Mutating an antibody Fv against XisI

The starting design was an antibody Fv set against XisI from Cyanophyceae, where it lay across a helical surface and an adjoining loop. The changes in binding described here, like the structures, came from prediction and were never measured.

Target sequence: MERLEYYRECIQKLLMEYSQGKTIDGEIDIEIIFDTQRDRYLLVNLGWNEHRRIYNCILHLEIKNGQIWIQRNQTDIKIAEKLVEIGIPKQDIILGLQPVYVREDTGFGVA

Starting VH and VL: VH: QVQLVQSGAEVRKPGASVKVSCKASGDISSNYAVSWVRQAPGQGLEWMGGIIPYLDIINYAQAFQGRVTITANESTSTAYMELSSLRSEDTAIYYCARLDQSLLSLDYWGAGTLVTVSS VL: DIQMTQSPSTLSASIGDRVTITCRASEGISDYLAWYQQKPGKAPKLLIYKADKLQSGAPSRFSGSGSGTDFTLTISSLQPDDFATYYCQQYTNGIFTFGGGTKLEIK

Co-folded model of the target and the binder:
């Protein structure tokens, strides 16, 4: 399997696995948004908590220049560690939710 | 502690197929990932492919693409490797080994299954 | 595919010697490298994972070092039980590759 095809498969399968853990509040769904042409992969909470509108992106991963960017992670899943465990090299994992000067000390890639 | 129990030795003619099983037992936790590695007599280790069942990810070495099929039955903690179009060069010991995803390595190995292909 | 070049292919040494075995990857593999020991008629055993981490139960005389492309396995004081064949192995992008092996023999 080509390297980027492997990355796409891993991202989609990891996010799908998480999405099966729907929240306890049955009025809130996880919407799955996969754009494999632009390599943008999102999970979005949508719904209502009584009178409160719930709308927020909980996971946003993307592939840019052959690297996996973690742009947002509001879950308890350690996404970067999960990617390492299935063999994705640390230099190809970018902690986009951190400023560049922080990334230099993480052991992951610095784009 | 993990044990990997492999099926018994096999003898085949060239052109046939062989299917080897690998059953995991013991403290295997929720994730069971398996690789298949062969070793011809007097030769080194050669990775053939592996499976990460809970993500349904299967990877094959390029040299075996199209001849090897790796499957798993999660309910029985058993992995299978089938090698088709056998040749005499496929005579080897076939090991299964568990991928510990945290260690990025093969931490437990089966005892091996001898496959003999004689013309 | 990433090629793993292991050297030497055969090494003769005496009990008590300090021994080093090297492994080179054709591309950078970070620290995604393991070392295995194999005795005749037995399955390989994991010794070192993530380049420099000693596997539980492995003797402390074994150590690993390296990152990127160049890696070393060191035995600080060779014991009779250490005469075996050693393999390095990389794991990236879901693909494993083994080095050709180093047979360690009694001098």
């Amino acid at each position: 399997m080509e390297r980027l095809e492997y990355y796409r498969e891993c991202i989609q399968k990891l996010l799908m696995e998480y999405s099966q853990g729907k929240t306890i509040d049955g009025e809130i769904d996880i919407e799955i948004i996969f754009d494999t042409q632009r390599d943008r992969y999102l999970l979005v909470n949508l719904g209502w908590n009584e009178h409160r509108r719930i709308y927020n992106c909980i996971l946003h991963l993307e592939i840019k220049n052959g690297q996996i960017w973690i742009q947002r992670n509001q879950t308890d899943i350690k996404i970067a560690e999960k990617l390492v465990e299935i063999g994705i090299p640390k230099q190809d994992i970018i902690l986009g939710l951190q400023p560049v000067y922080v990334r230099e000390d993480t052991g992951f890639g610095v784009a | 502690q993990v044990q990997l129990v492999q099926s018994g030795a096999e003898v085949r003619k060239p052109g046939a197929s062989v299917k080897v099983s690998c059953k995991a037992s013991g403290d295997i936790s929720s994730n069971y990932a398996v690789s298949w590695v062969r070793q011809a007599p007097g030769q080194g280790l050669e990775w053939m492919g592996g499976i990460i069942p809970y993500l349904d990810i299967i990877n094959y070495a390029q040299a075996f693409q199209g001849r090897v099929t790796i499957t798993a039955n999660e309910s029985t903690s058993t992995a299978y490797m089938e090698l088709s179009s056998l040749r005499s060069e496929d005579t080897a010991i076939y090991y299964c080994a568990r991928l510990d995803q945290s260690l990025l390595s093969l931490d437990y190995w089966g005892a091996g299954t001898l496959v003999t292909v004689s013309s | 595919d990433i090629q793993m070049t292991q050297s030497p292919s055969t090494l003769s040494a005496s009990i008590g010697d300090r021994v080093t075995i090297t492994c080179r990857a054709s591309e950078g593999i970070s620290d995604y490298l393991a070392w295995y020991q194999q005795k005749p008629g037995k399955a390989p055993k994991l010794l070192i994972y993530k380049a420099d981490k000693l596997q539980s139960g492995a003797p402390s005389r074994f150590s690993g070092s390296g990152s990127g492309t160049d890696f070393t396995l060191t035995i600080s004081s060779l014991q009779p039980d250490d005469f075996a064949t050693y393999y390095c192995q990389q794991y990236t992008n879901g693909i494993f590759t083994f080095g050709g092996g180093t047979k360690l023999e009694i001098k």

Numbering runs sequentially along each chain rather than following an antibody scheme. Binder residues always carry VH or VL, and all others belong to the target.

In CDR-H2, VH Ile52 rested on Ile86, VH Leu55 on Leu14, and VH Ile57 on Cys10 and Lys13, while VH Asp56 made a backbone hydrogen bond with Lys13. In CDR-H3, VH Gln101 and VH Leu104 met Glu85, the leucine also reaching Val84. VL Tyr32 covered Val84 and the loop from Gly87 to Lys90, VL Tyr91 hydrogen-bonded to the Ile86 backbone, and VL Asn93 bonded to Tyr7 and, backbone to backbone, to Gly87.

The first variant changed VL glycine 94 to serine in CDR-L3, where the glycine grazed Tyr6, Ile86 and Gly87. It ranked far worse than the start, and no reliable pose emerged. The site may have lacked room for a side chain, or the loop may have needed a backbone shape that glycine adopts easily.

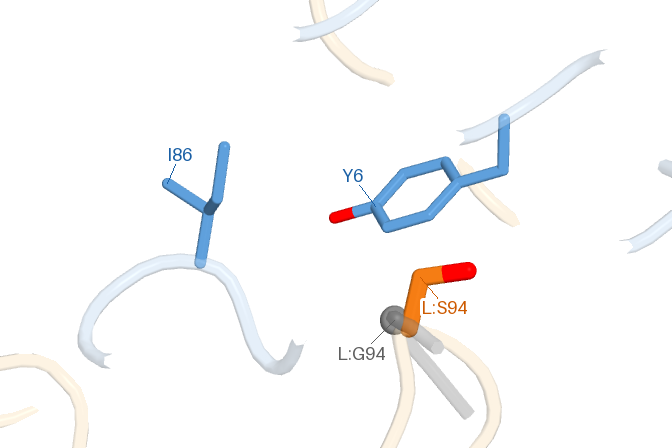
VL glycine 94 to serine on the starting pose, with the old residue gray, the new one orange, and target Tyr6 and Ile86 blue. The close-ups each come from a single predicted structure, whose polar contacts are dashed; the text counts only contacts that most of the models share.

Next came VH isoleucine 58 to threonine, at a CDR-H2 position with no stable hold on the target. The modelled interface improved, and this became the incumbent, the design on which further mutations were made. The threonine made no lasting contact either, but VH Asp56 gained a salt bridge with Lys13 and VL Asn93 settled against Tyr6. VH Ile52 left Ile86, and VL Tyr91 lost its hydrogen bond. The benefit was presumably indirect, through how the loop sat.

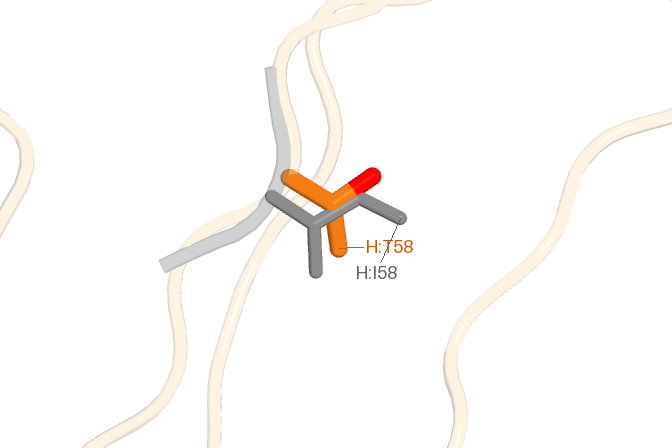
VH isoleucine 58 to threonine, with no target residue near enough to show.

A triple variant combined VH tyrosine 54 to phenylalanine, VH leucine 104 to methionine and VL tyrosine 91 to arginine. The old residues lay against Glu17, against Val84 and Glu85, and against Ile86 and Gly87, respectively. Predicted affinity decreased sharply, with no dependable pose. A charge beside nonpolar Ile86 could have been costly, but the three mutations could not be judged separately.

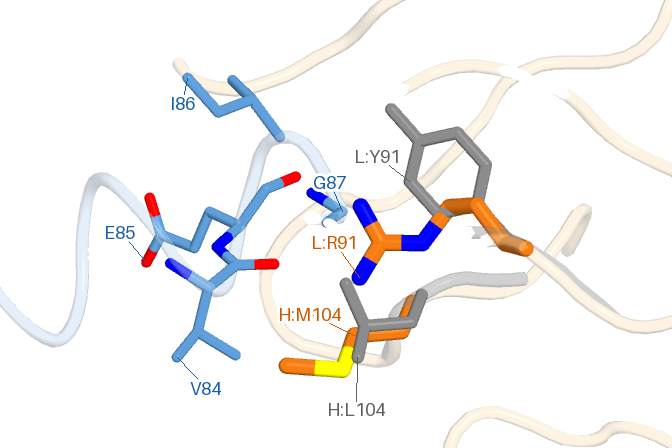
VL tyrosine 91 to arginine and VH leucine 104 to methionine on the incumbent's pose, near Val84, Glu85, Ile86 and Gly87.

VL glycine 94 to serine was then tried on the new incumbent, whose glycine still brushed Tyr6, Ile86 and Gly87. It ranked far lower and again could not be placed with confidence. The change in CDR-H2 had evidently not made this position more tolerant.

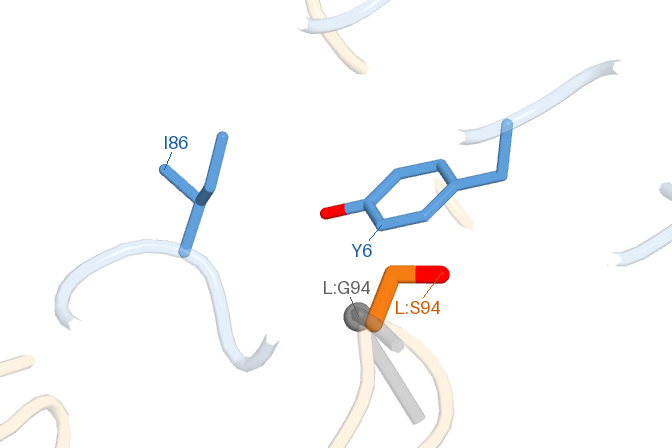
VL glycine 94 to serine on the incumbent's pose, beside Tyr6 and Ile86.

The same lightly touching residue was changed another way, VL glycine 94 to threonine. The result was a large predicted loss and no settled pose. Threonine is bulkier than serine and branches close to the backbone, so either crowding or backbone strain would fit both substitutions.

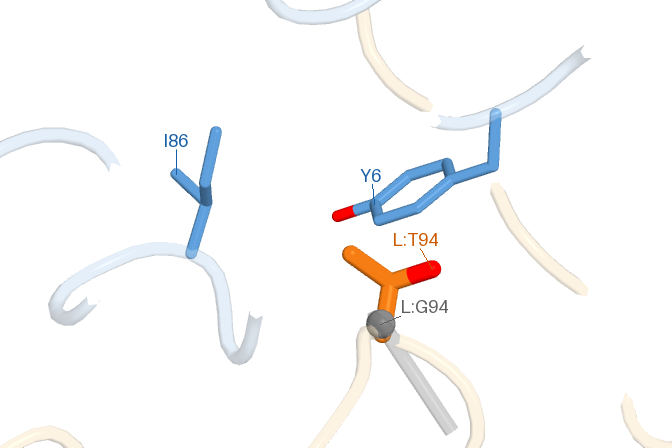
VL glycine 94 to threonine on the incumbent's pose, beside Tyr6 and Ile86.

In CDR-H1, VH asparagine 31 to threonine replaced a residue that only skimmed Lys82. The ranking was essentially unchanged, and the incumbent stayed. The threonine had no consistent contact, suggesting that this peripheral touch had contributed little.

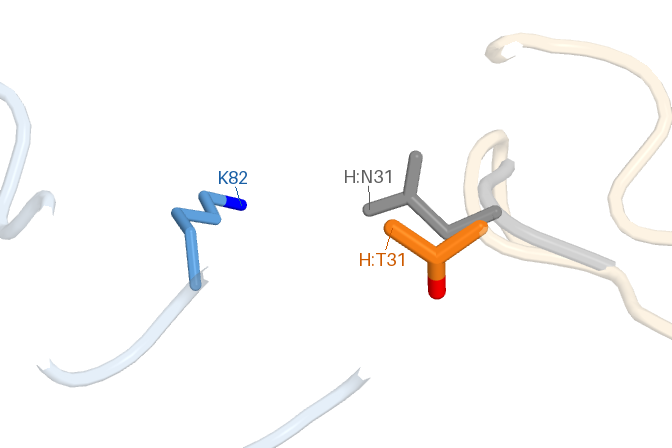
VH asparagine 31 to threonine, near Lys82.

The following variant joined VL serine 30 to aspartate, VL tyrosine 32 to methionine and VL asparagine 93 to tyrosine. The serine had just reached Lys90. The tyrosine had covered Val84 and Gly87 through Lys90, bonding to the backbones of Ile88 and Lys90. The asparagine had touched Tyr6 and Pro89 and bonded to Tyr7 and Gly87. The variant ranked better, and all three mutations were carried forward.

VL Asp30 now lay against Pro89 and Lys90 and bonded to the Lys90 backbone, while VL Met32 kept a smaller footprint on Val84 and Gly87. VL Tyr93 packed against Arg3, Tyr7 and Pro89, hydrogen-bonded to Arg3 and Asp92, and kept the backbone bond to Gly87. The pose shifted too: VH Ile52 reached Tyr6, VH Tyr54 bonded to Glu17, VH Leu55 moved from Leu14 to Cys10, and VH Asp56 lost both links to Lys13. An acid near a lysine and a hydroxyl-tipped ring across a mixed surface both made chemical sense, though no single mutation could be credited.

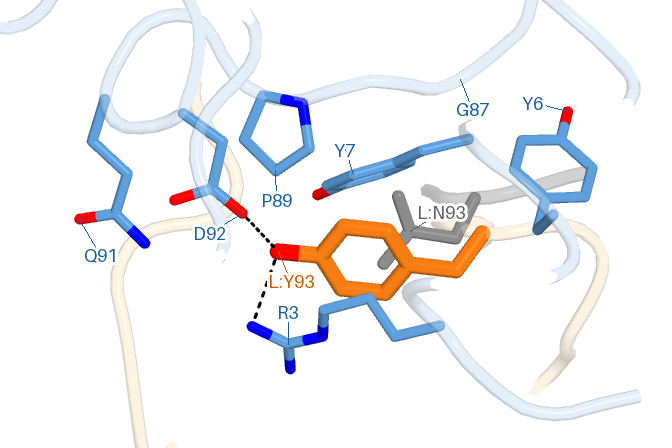
VL asparagine 93 to tyrosine, among Arg3, Tyr6, Tyr7, Gly87, Pro89, Gln91 and Asp92.

VH leucine 104 to aspartate was then paired with VL glutamate 27 to leucine and VL aspartate 30 to lysine. The leucine had lightly touched Val84, Glu85 and Gly87, the glutamate had formed a salt bridge with Arg3, and the aspartate had held Pro89 and Lys90. The modelled interface deteriorated severely, leaving no credible pose. Each mutation was electrostatically suspect: one put an acid near Glu85, one removed a salt bridge, and one set a positive charge beside Lys90.

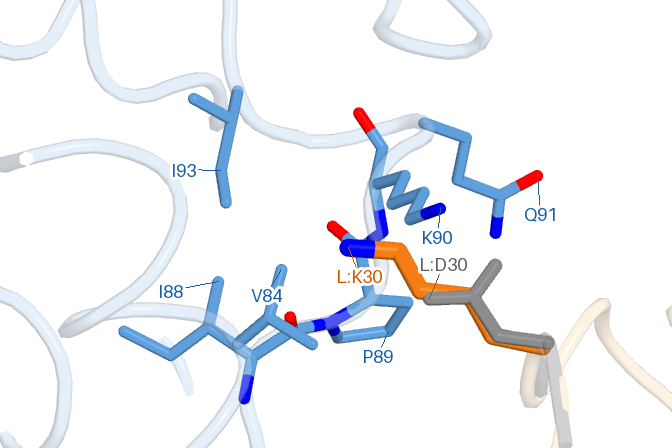
VL aspartate 30 to lysine on the incumbent's pose, with Val84, Ile88, Pro89, Lys90, Gln91 and Ile93.

On its own, VL tyrosine 93 to leucine replaced the ring that lay on Arg3, Tyr7 and Pro89 and bonded to Arg3 and Asp92. Predicted affinity decreased greatly. Leucine kept those packing partners and the backbone bond to Gly87, but neither side-chain hydrogen bond. The pose moved, with VH Ile52 leaving Tyr6, VH Tyr54 losing its bond to Glu17, and VH Leu55 sliding from Cys10 to Leu14 and Glu17. Nonpolar bulk alone seemed insufficient here, and the tyrosine's reach and hydroxyl probably helped set the Fv's orientation.

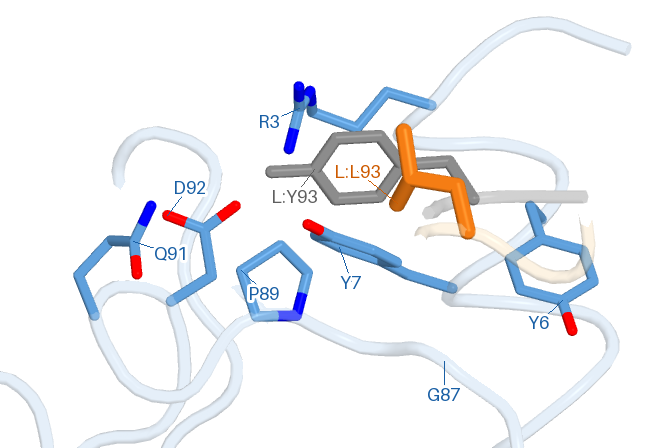
VL tyrosine 93 to leucine, among Arg3, Tyr6, Tyr7, Gly87, Pro89, Gln91 and Asp92.

VH serine 102 to glycine altered a CDR-H3 residue with no regular target contact. It brought a predicted gain and became the incumbent. The glycine also stayed clear of the target, but its neighbour VH Gln101 acquired a hydrogen bond to the Glu85 backbone. Extra backbone freedom may have let the glutamine reach that position.

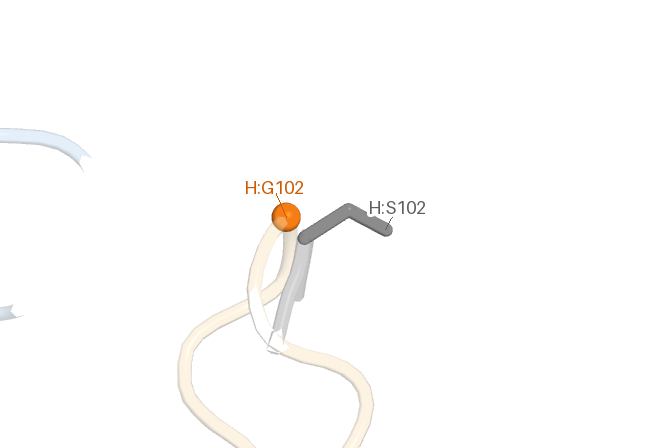
VH serine 102 to glycine, with no target residue within drawing range.

That neighbour, bonded to Glu85 and resting on Ile86, was changed next: VH glutamine 101 to leucine. The variant ranked lower. Leucine leaned on Glu85 but had no polar group for the hydrogen bond, a likely reason for the loss. CDR-H2 also rearranged, as VH Ile52 traded Tyr6 for Ile86 and VH Tyr54 lost Lys13 and its bond to the Leu14 backbone, while VH Leu55 picked up both residues.

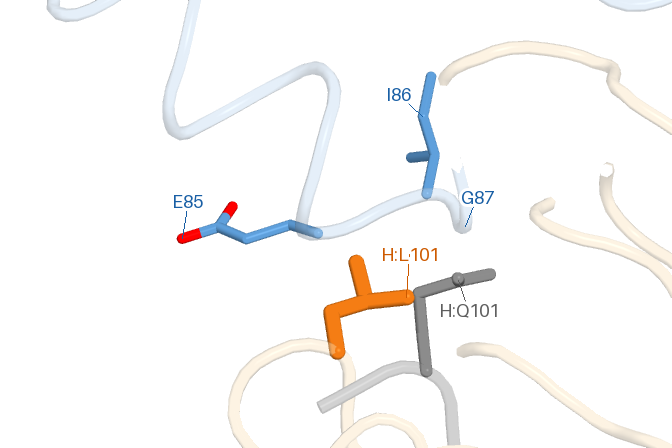
VH glutamine 101 to leucine, beside Glu85, Ile86 and Gly87.

Another variant combined VH glutamine 101 to leucine with VH proline 53 to valine and VL tyrosine 91 to phenylalanine. The glutamine held Glu85 and Ile86, the proline had no persistent contact, and the tyrosine only grazed Gly87. It ranked about level with the incumbent, which was kept. VH Leu101 and the CDR-H2 contacts shifted as before, VH Val53 stayed off the target, and VL Phe91 packed against Ile86 and Gly87. The added mutations apparently offset the leucine's cost, perhaps through that nonpolar packing, although neither was tested alone.

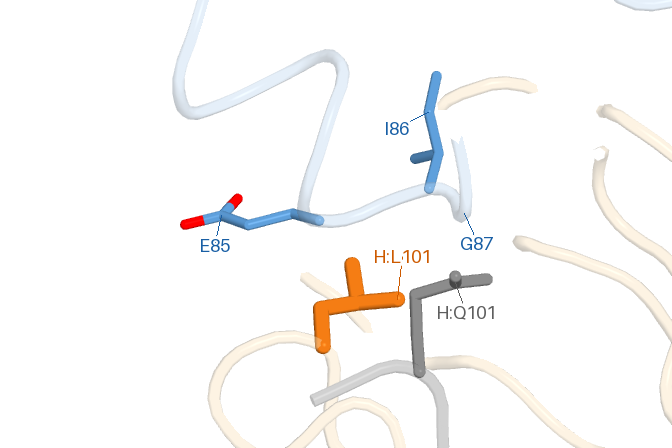
VH glutamine 101 to leucine within the triple variant, beside Glu85, Ile86 and Gly87.

VH leucine 104 to glutamate, VL glutamate 27 to aspartate and VL tyrosine 93 to phenylalanine came together. The leucine had skimmed Val84 through Gly87, the glutamate paired with Arg3, and the tyrosine bonded to Asp92 and Gly87 while covering Arg3, Tyr7 and Pro89. The predicted loss was large, and no trustworthy pose was found. An acid near Glu85, a shorter reach to Arg3 and a missing hydroxyl could each have contributed.

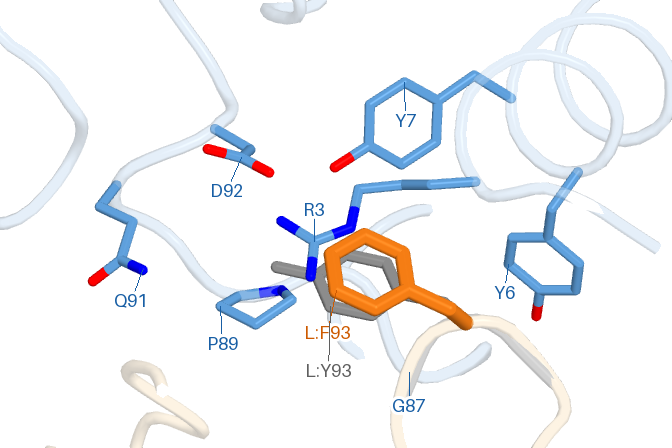
VL tyrosine 93 to phenylalanine on the incumbent's pose, with Arg3, Tyr6, Tyr7, Gly87, Pro89, Gln91 and Asp92.

The next set was VH glutamine 101 to isoleucine, VL glycine 28 to tyrosine and VL tyrosine 93 to glutamate. The glutamine bonded to Glu85, the glycine's backbone to Gln91, and the tyrosine to Asp92 and Gly87. This ranked much worse, without a convincing pose. Glutamate may have been repelled by Asp92, but the lost glutamine and the bulk added to CDR-L1 were also possible causes.

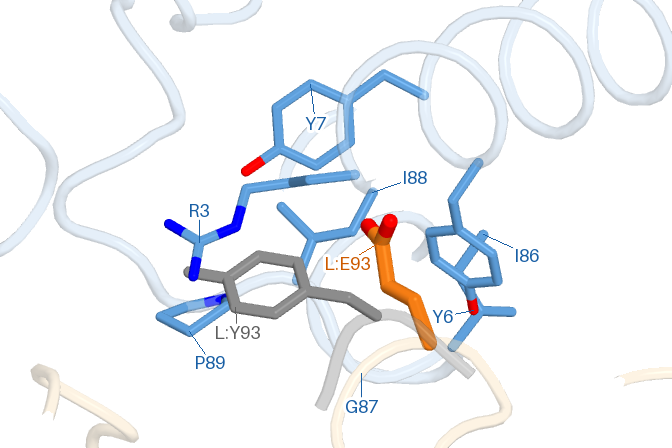
VL tyrosine 93 to glutamate on the incumbent's pose, with Arg3, Tyr6, Tyr7, Ile86, Gly87, Ile88 and Pro89.

VL phenylalanine 96 to leucine changed a CDR-L3 residue that did not steadily meet the target. Predicted affinity decreased. The leucine made no contact either, and VH Tyr54 lost its bond to the Leu14 backbone. The contacts explained little, though the ring may have supported the loops from within the Fv.

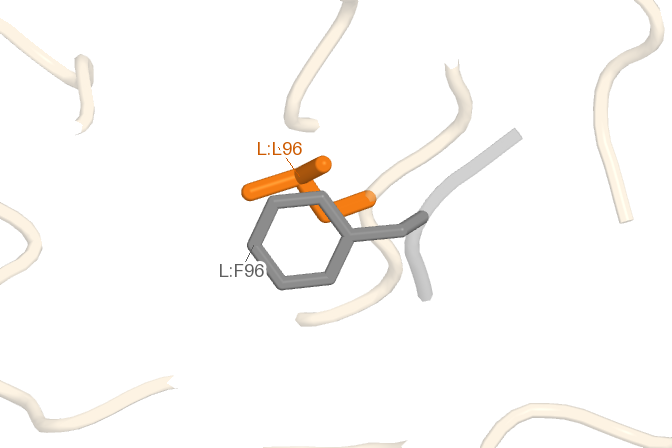
VL phenylalanine 96 to leucine, with no target residue close enough to appear.

A further variant carried VH leucine 104 to valine, VL aspartate 30 to lysine and VL tyrosine 93 to phenylalanine. The leucine had brushed Val84 through Gly87, the aspartate had bonded to the Lys90 backbone, and the tyrosine's hydroxyl had reached Asp92. The modelled interface deteriorated markedly, and the pose was unresolved. Both VL mutations had appeared in earlier heavy losses, consistent with a need for the original polar groups, but VH position 104 had changed in those variants too.

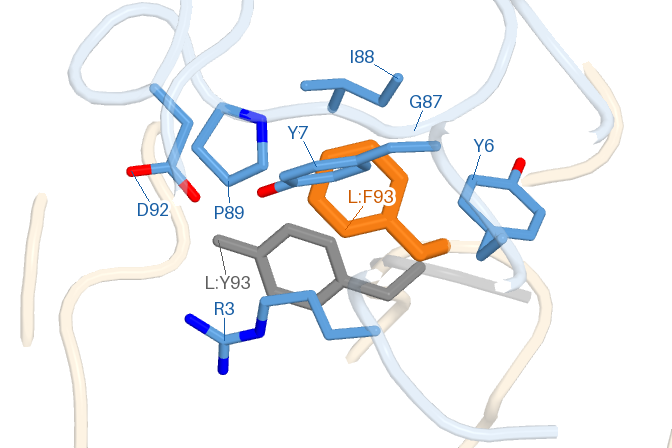
VL tyrosine 93 to phenylalanine on the incumbent's pose, with Arg3, Tyr6, Tyr7, Gly87, Ile88, Pro89 and Asp92.

VH glutamine 101 to isoleucine was also combined with VL glycine 28 to histidine and VL tyrosine 93 to leucine, at residues bonded to Glu85, Gln91 and Asp92, respectively. The variant ranked far lower. All three bonds disappeared: VH Ile101 merely packed on Glu85, VL His28 had no steady partner, and VL Leu93 kept Arg3, Tyr7 and the Gly87 backbone bond but lost Pro89. The pose shifted, again drawing VH Ile52 from Tyr6 to Ile86. Since VL Leu93 alone had caused a large predicted loss, it may have accounted for much of this one.

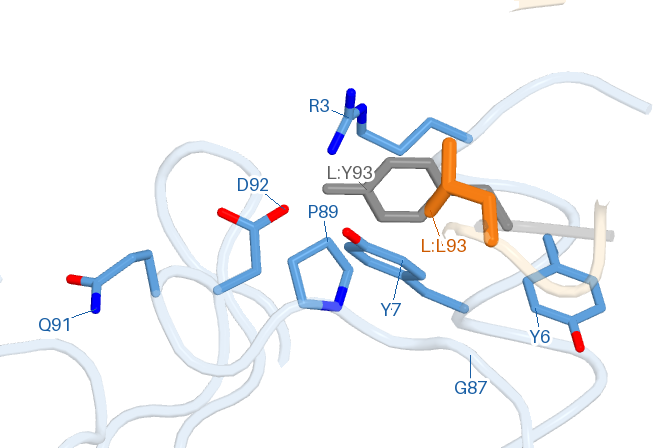
VL tyrosine 93 to leucine within the triple variant, among Arg3, Tyr6, Tyr7, Gly87, Pro89, Gln91 and Asp92.

The best design overall therefore carried VH Thr58, VH Gly102, VL Asp30, VL Met32 and VL Tyr93. It ranked far better than the start, and its predicted interface was moderately confident.

Final VH and VL: VH: QVQLVQSGAEVRKPGASVKVSCKASGDISSNYAVSWVRQAPGQGLEWMGGIIPYLDITNYAQAFQGRVTITANESTSTAYMELSSLRSEDTAIYYCARLDQGLLSLDYWGAGTLVTVSS VL: DIQMTQSPSTLSASIGDRVTITCRASEGIDDMLAWYQQKPGKAPKLLIYKADKLQSGAPSRFSGSGSGTDFTLTISSLQPDDFATYYCQQYTYGIFTFGGGTKLEIK

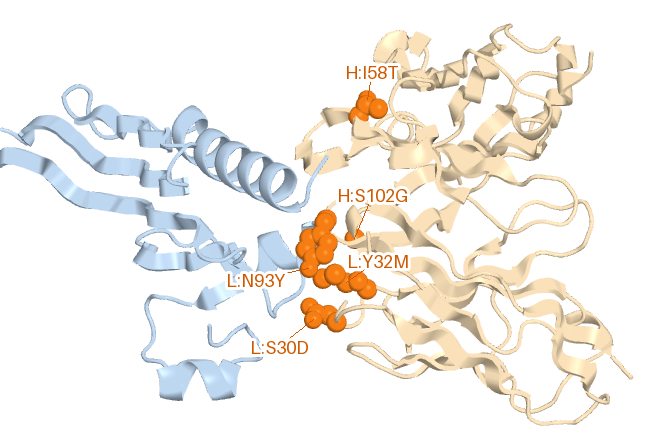
The final complex, with the target pale blue, the binder pale orange and the side chains that differ from the start as orange spheres.

The predictions favored a binder that held the target's loop from Gly87 to Asp92 together with the nearby helical surface. The clearest preference was for tyrosine over leucine at VL 93, with a ring across Arg3, Tyr7 and Pro89 and a hydroxyl for Asp92. Around it, the best model had acids at VL 27 facing Arg3 and at VL 30 beside Lys90, a backbone bond from VL Gly28 to Gln91, and methionine at VL 32 over Val84, Gly87 and Pro89, though none was tested singly. On the VH side, it had glutamine at 101 bonding to the Glu85 backbone, tyrosine at 54 bonding to Leu14 and Glu17, and aliphatic residues at 52, 55 and 57 covering Met1, Tyr6, Glu9, Cys10 and Lys13.

Residues with little or no contact mattered too, as the predictions favored glycine at VL 94 and VH 102, threonine at VH 58 and phenylalanine at VL 96. They argued against even a small side chain at VL 94, and against trading the hydrogen bonds at VL 93 or VH 101 for plain nonpolar packing. More tentatively, since the evidence came only from combined mutations, they argued against acids near Glu85 and positive charges near Lys90 or Ile86.